The target was an immunity protein 43 domain-containing protein from Vibrio, with this sequence: MSKFSDYYVVYQRVGEHAMVLVGHENDVPRDLTGNDFQEDTNRWFYFENGFRDEDVSQGIHHQLCNLHMSGRNMMVKRELYLALRHIEIAGAQWLRAVIINDDDTYHDDYHYLNFFRNPVDRDYAYYDFVDFEQSEYEKDVFADYLPPLYTFEKIVLSPEKLAAVPLEKRLIWDDLQFTDRLVVHKSVKEIMEKYQPLDCRFTRIEEHKENMGTRAEYDADGNLI

Its binding site was built largely from loops, with short stretches of helix and strand, and mixed charged side chains with exposed hydrophobic ones. The starting binder was a helical miniprotein of 63 residues: MSREERESRIRVSSIASAFSSYLRQYISIDEERELAEDIADYLKKRYGLSDDERELVYEFFAR

Modelled complex:
Amino acid sequence: MSKFSDYYVVYQRVGEHAMVLVGHENDVPRDLTGNDFQEDTNRWFYFENGFRDEDVSQGIHHQLCNLHMSGRNMMVKRELYLALRHIEIAGAQWLRAVIINDDDTYHDDYHYLNFFRNPVDRDYAYYDFVDFEQSEYEKDVFADYLPPLYTFEKIVLSPEKLAAVPLEKRLIWDDLQFTDRLVVHKSVKEIMEKYQPLDCRFTRIEEHKENMGTRAEYDADGNLI
Amino acid sequence: MSREERESRIRVSSIASAFSSYLRQYISIDEERELAEDIADYLKKRYGLSDDERELVYEFFAR
Repeated sequence: MSKFSDYYVVYQRVGEHAMVLVGHENDVPRDLTGNDFQEDTNRWFYFENGFRDEDVSQGIHHQLCNLHMSGRNMMVKRELYLALRHIEIAGAQWLRAVIINDDDTYHDDYHYLNFFRNPVDRDYAYYDFVDFEQSEYEKDVFADYLPPLYTFEKIVLSPEKLAAVPLEKRLIWDDLQFTDRLVVHKSVKEIMEKYQPLDCRFTRIEEHKENMGTRAEYDADGNLI
Repeated sequence: MSREERESRIRVSSIASAFSSYLRQYISIDEERELAEDIADYLKKRYGLSDDERELVYEFFAR
């Protein structure tokens, strides 16, 4: 029996290529369309380089890629979207996206996967596949009226909890209990890898650490990984 | 802005966004804003943030 599940965390690292995208129409720190269900899916949602001024001032020319990650939410170019759009994803909806590039051109061939966590209606299914008895973690509490927060040193998924959900319903999910990261089955990872997901990383969920992708990483020779 | 400053802002944005996603499951945006000082102090301690990074967290939530 394998010690690893078939699941990977997908995240965008600080890298040479990919823009860090944020919402254009809202305050940059608060544009988390991922918290609110969007009733009007026919409207366009606008995104931009969240670090445009910084990049321009340093002569850095990041680019638009086929896959961008923002926590658990992803921005995908049309051909990748067409490959993924039929997958059932609990608590998520696809939105039409326009990306405003640093040269002020508009790119409307993107879609944004919005995981919604509206506090008013919590009937959407959220999957908790973690085996807390086999996992290694620290538990913390921000406030007594809120659930605890977990920092995992090692995430182990429960085969029993996974088996209780049909595979087609657990191909793509998030679990805000531990990472605010997108989790994908290996079959979805293989699809995504066909589209050259620059600067995006796939890490076995059992090897994922909370701080991965939050800082630039360098090899022993000082080169940006 | 320096490369180090850019990396700090990316790190703070990532940390703050993830925490907001957790909070917004349970409290409103107005309640979240009212807690901005408490959140900044908590995240500073949890992630070992500098004073400058703590202030960026505060600004994220206070808006």

Every structure and every effect on the interface described here was computed rather than measured.

The binder's first helix ran from target F51, E54 and D55 at one end to target L146, P147 and L149 at the other. Its second helix met target D140, F142 and E210. This design served as the running best until a variant displaced it.

In round 1, owing to A18Y+F61E, the predicted complex weakened greatly. In the first helix, A18 had rested against target D180, and the much larger tyrosine also reached T179. In the third helix, F61E gave up a faint contact with target R30. The binder shifted, losing contacts with target Q58, F142 and R30 while gaining a hydrogen bond to the A216 backbone. Crowding at position 18 was a plausible cause, but neither mutation was tested alone.

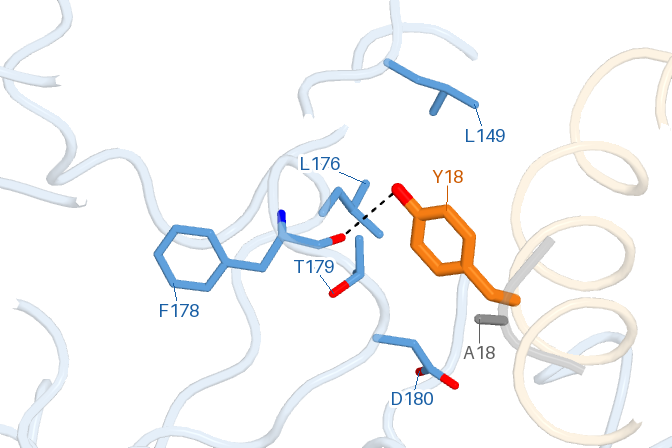
A18Y is shown with the old side chain in gray, the new one in orange and target residues, including T179 and D180, in blue. Throughout, dashed lines are the polar contacts of just the one model drawn; the description keeps to bonds found in a majority of the models.

In round 2, the model said Y47F left the interface about as strong as before. This second-helix tyrosine had hydrogen-bonded to target E210, whereas phenylalanine simply lay against target F178, E210 and N211. Binder R24 also lost its salt bridge to target D36. The hydroxyl appeared dispensable, but the mutation was not kept.

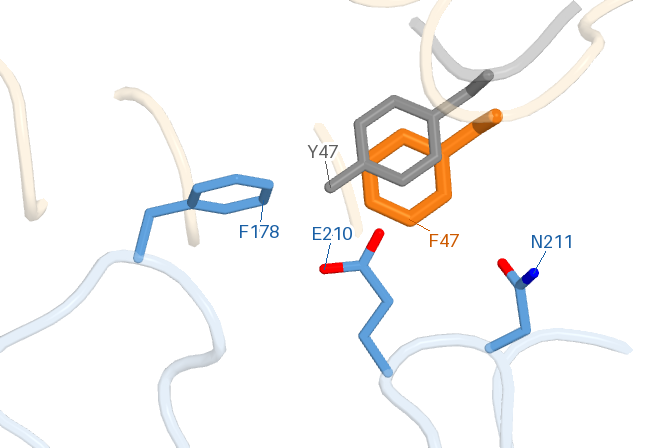
Y47F is shown beside target F178, E210 and N211.

Given S2I+R46W in round 3, the binder was predicted to bind worse. In the second helix, R46 had formed a hydrogen bond with target T151 and a salt bridge with E210; tryptophan traded both for contact with D140. At the N-terminus, I2 settled against target Q58, while binder M1 lost its hold on target E54 and Q58. Losing arginine's polar contacts probably mattered, though the terminal change may have contributed.

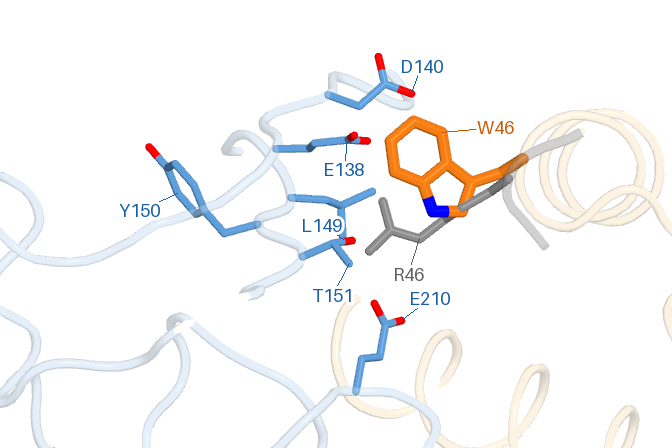
R46W is shown with target residues including D140, T151 and E210.

Introducing R6V+R63H in round 4 gave looser predicted binding. From the first helix, R6 had stretched along target F51 and E54 and formed a salt bridge with D55. The short, uncharged valine retained only F51. At the C-terminus, position 63 grazed target R30 either way, which made R6V the likelier cause.

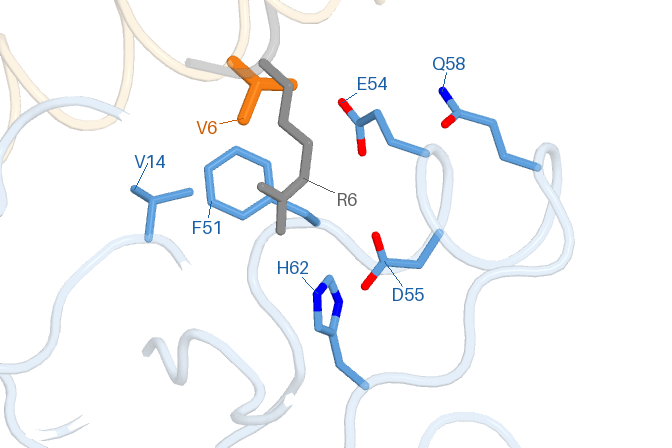
R6V is shown among target residues including F51, E54 and D55.

With I10T+R63A in round 5, the modelled complex held about as well as before. In the first helix, I10 had nestled against target V14 and F51, which the smaller, more polar threonine only skimmed. A63 had no lasting contact with the target. The thinner hydrophobic contact seemed tolerable in this pairing, and the running best was unchanged.

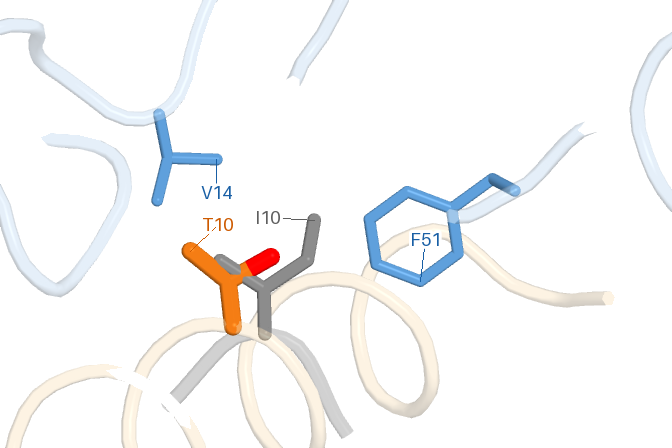
I10T is shown next to target V14 and F51.

In round 6, the model indicated that R11K+Y26F, both in the first helix, made little difference to the interface. R11 had touched target T214 and R215, placing two positive charges close together; lysine avoided R215 but only brushed T214. F26 covered target L146 and P147 as tyrosine had, suggesting that the ring sufficed on this nonpolar patch. Neither mutation was carried forward.

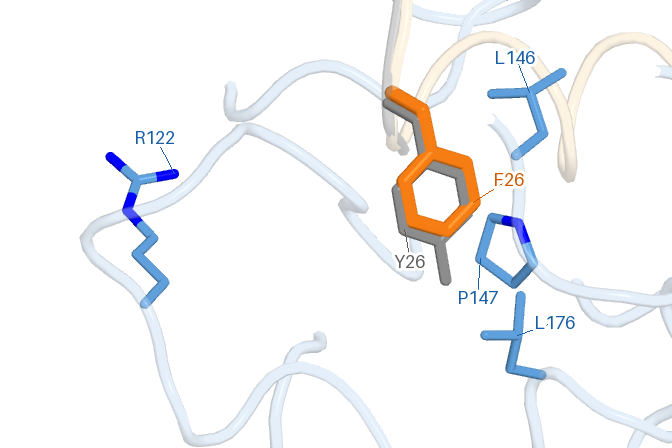
Y26F is shown with target residues including L146 and P147.

Given R6E in round 7, the binder was expected to hold the target less well. Glutamate lost arginine's contacts with target F51, E54 and D55 and made only a glancing one with H62. Binder R11 also came away from target T214. A negative charge was presumably a poor match for the two acidic residues nearby.

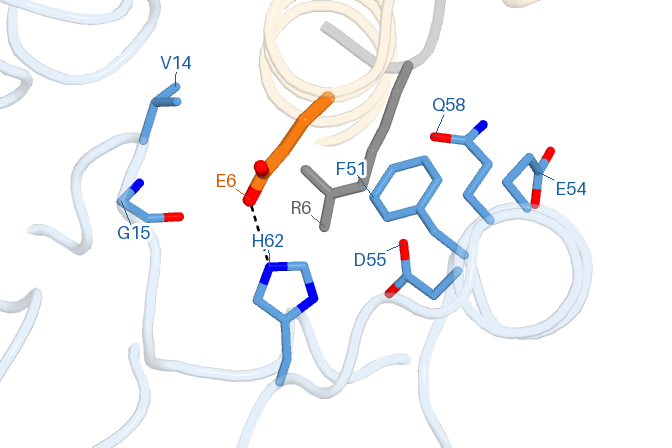
R6E is shown near target residues including E54, D55 and H62.

Introducing R6A in round 8 loosened predicted binding. Alanine made no persistent contact in place of arginine's reach to target F51, E54 and D55. Since this single mutation added no negative charge, repulsion was apparently not needed for a loss: removing the long, positive side chain was enough.

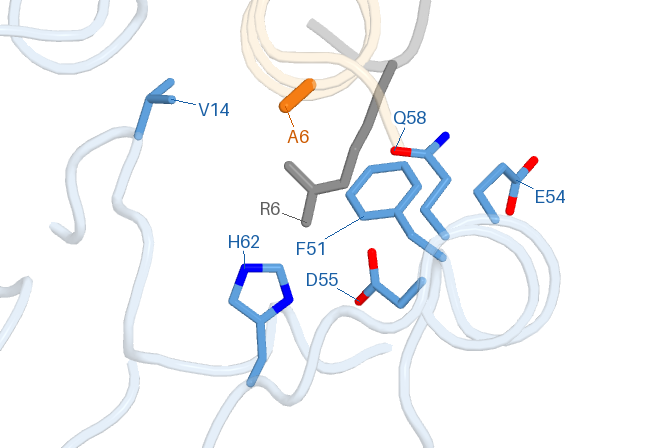
R6A is shown facing target residues including F51, E54 and D55.

In round 9, owing to S2T+R6H, the computed complex became far weaker. T2, in the N-terminal loop, turned a faint contact with target Q58 into a backbone hydrogen bond. H6 touched target E54 and Q58 and hydrogen-bonded to D55, but the salt bridge and the F51 contact were gone. Histidine is mostly neutral, so the result fitted a need for positive charge here, although the contacts did not explain the size of the drop.

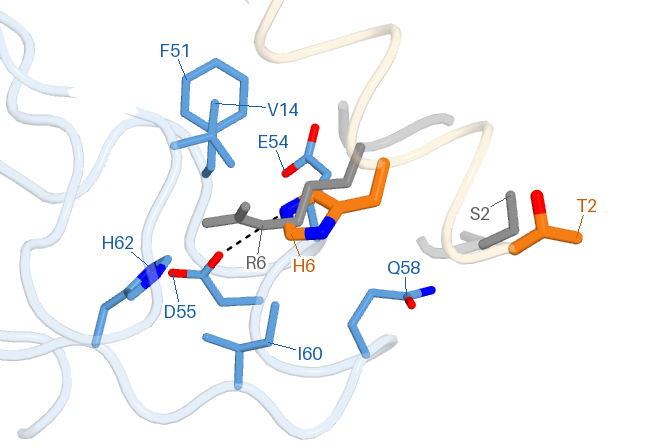
R6H and S2T are shown with target residues including E54, D55 and Q58.

In round 10, the model said R9K strengthened the interface. Lysine preserved this first-helix position's contact with target F51 and salt bridge to E54, and also lay against E54. Elsewhere, binder R3 gained a hydrogen bond to the backbone of target G222, while binder R11 left target T214. The slimmer side chain may have fitted better while supplying the same charge. This variant became the running best.

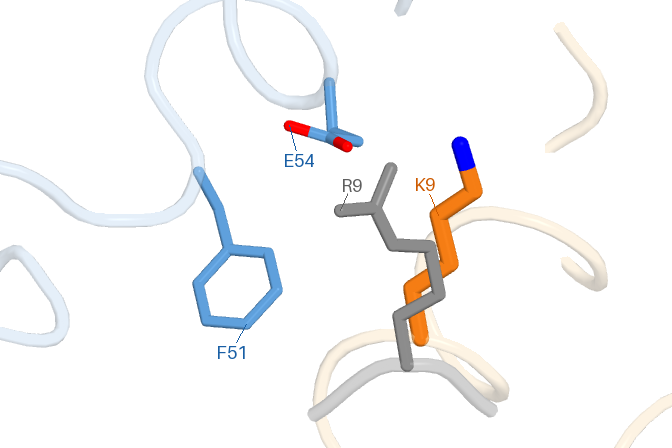
R9K is shown beside target F51 and E54.

Given S14H in round 11, the binder was predicted to bind much like the running best. Serine, midway along the first helix, had no stable target contact, while histidine reached target T214. The added contact brought no evident benefit, and S14 stayed.

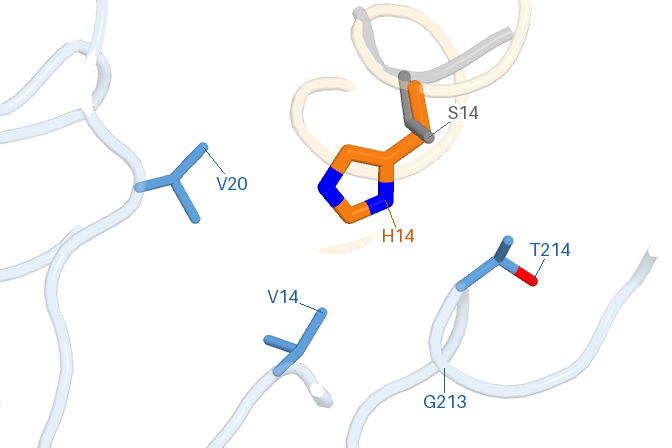
S14H is shown with target V14, V20, G213 and T214.

Introducing S13A in round 12 left predicted binding steady. Serine and alanine both sat against target F51 from the first helix, suggesting that a small side chain served with or without a hydroxyl. The mutation was not adopted.

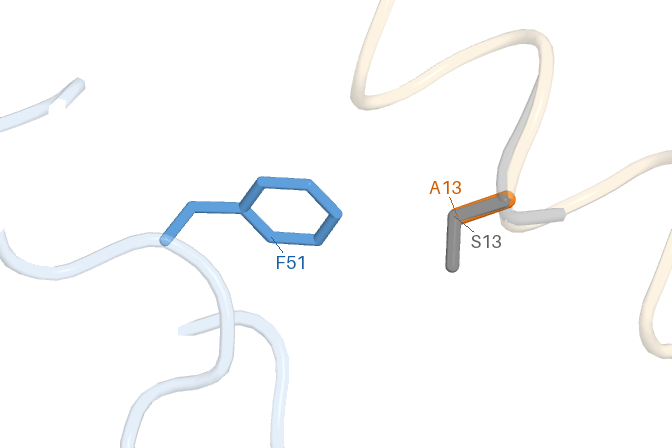
S13A is shown next to target F51.

With M1Y+R11L in round 13, the modelled complex stayed about as strong. The N-terminal tyrosine kept methionine's contact with target E54 and backbone hydrogen bond to Q58, and added D53 and S57, the latter with another backbone hydrogen bond. L11 removed the positive charge near target R215 but scarcely reached T214, and binder Q25 lost a hydrogen bond to target R117. Gains and losses may have cancelled, and the running best stood.

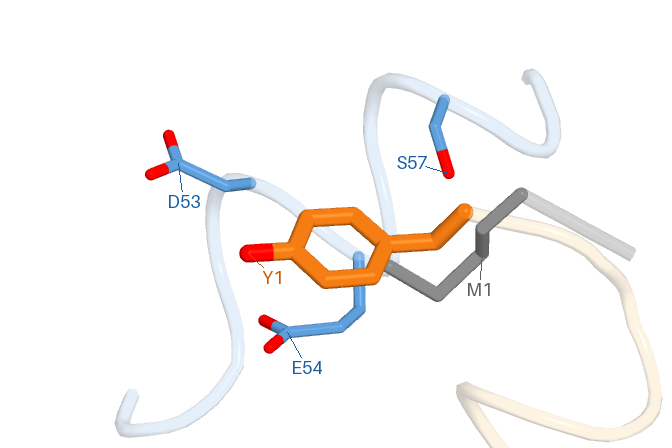
M1Y is shown alongside target D53, E54 and S57.

In round 14, the model indicated that K9E+Y22F weakened the interface. E9 still touched target F51, but the salt bridge to E54 gave way to neighbouring negative charges. Farther along the first helix, F22 lay against target L146, P147 and L149 without tyrosine's hydrogen bond to the P147 backbone. Either loss could have been responsible, and the pair was dropped.

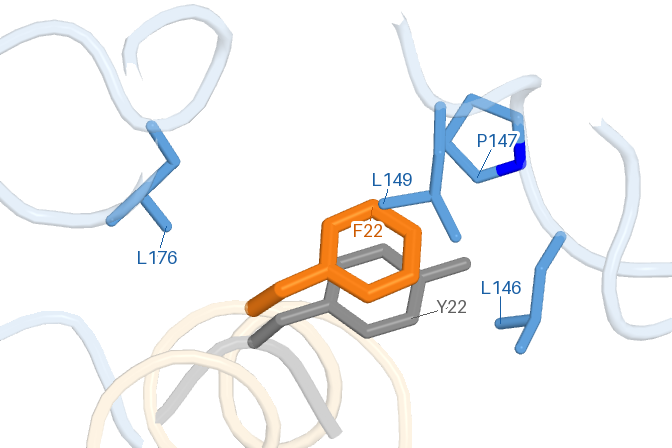
Y22F is shown among target L146, P147, L149 and L176.

Given I39A+Y42F in round 15, the binder was predicted to bind better. Both positions faced target F142 from the second helix, and A39 retained little of isoleucine's contact with it. F42 gave up tyrosine's hydrogen bond to target D140 but still touched D140, F142 and L149, and now V141 too. Binder L35 came against target F142, binder R11 returned to target T214, and binder Q25 hydrogen-bonded to target Y126. Trimming the side chains may have let the helix settle around F142, though neither mutation could be credited alone. Both were kept.

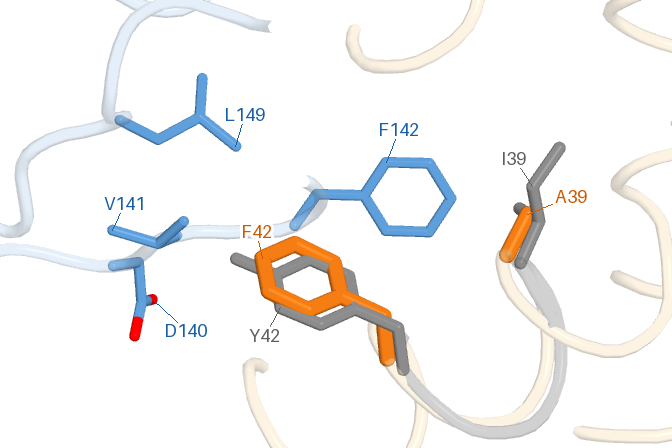
Y42F and I39A are shown with target D140, V141, F142 and L149.

The best design overall was R9K+I39A+Y42F, with a confidently modelled interface and better predicted binding than the start: MSREERESKIRVSSIASAFSSYLRQYISIDEERELAEDAADFLKKRYGLSDDERELVYEFFAR

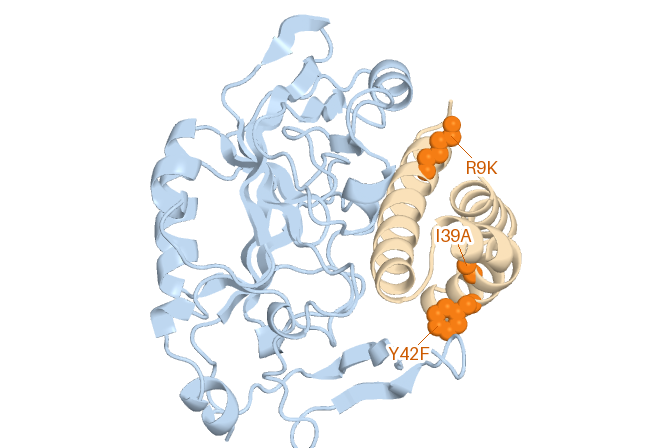
The whole final complex is shown with the target in pale blue, the binder in pale orange and the side chains that differ from the start as orange spheres.

For this target, the predictions favored long, positive side chains facing target F51, E54 and D55. Binder R6 had the strongest support, since every variant that replaced it fared worse, and lysine did better than arginine at position 9. They also favored hydrophobic cover over target F142, L146, P147 and L149, supplied by binder F19, Y22, L23, Y26, L35 and F42, with the small A39 accompanying F42. Of these, F19, L23 and L35 were supported only by their modelled contacts.

Binder R46, bridging target D140 and E210, and the Y22 hydroxyl, bonded to the target backbone, looked worth preserving, although each was changed only alongside another mutation. Binder positions 1, 10, 11, 13, 14, 26 and 47 tolerated the substitutions tried without a predicted gain. The predictions argued against short, neutral or acidic residues at position 6 and, less conclusively, against an acid at 9, tryptophan at 46, or a bulky ring at 18 combined with an acid at 61.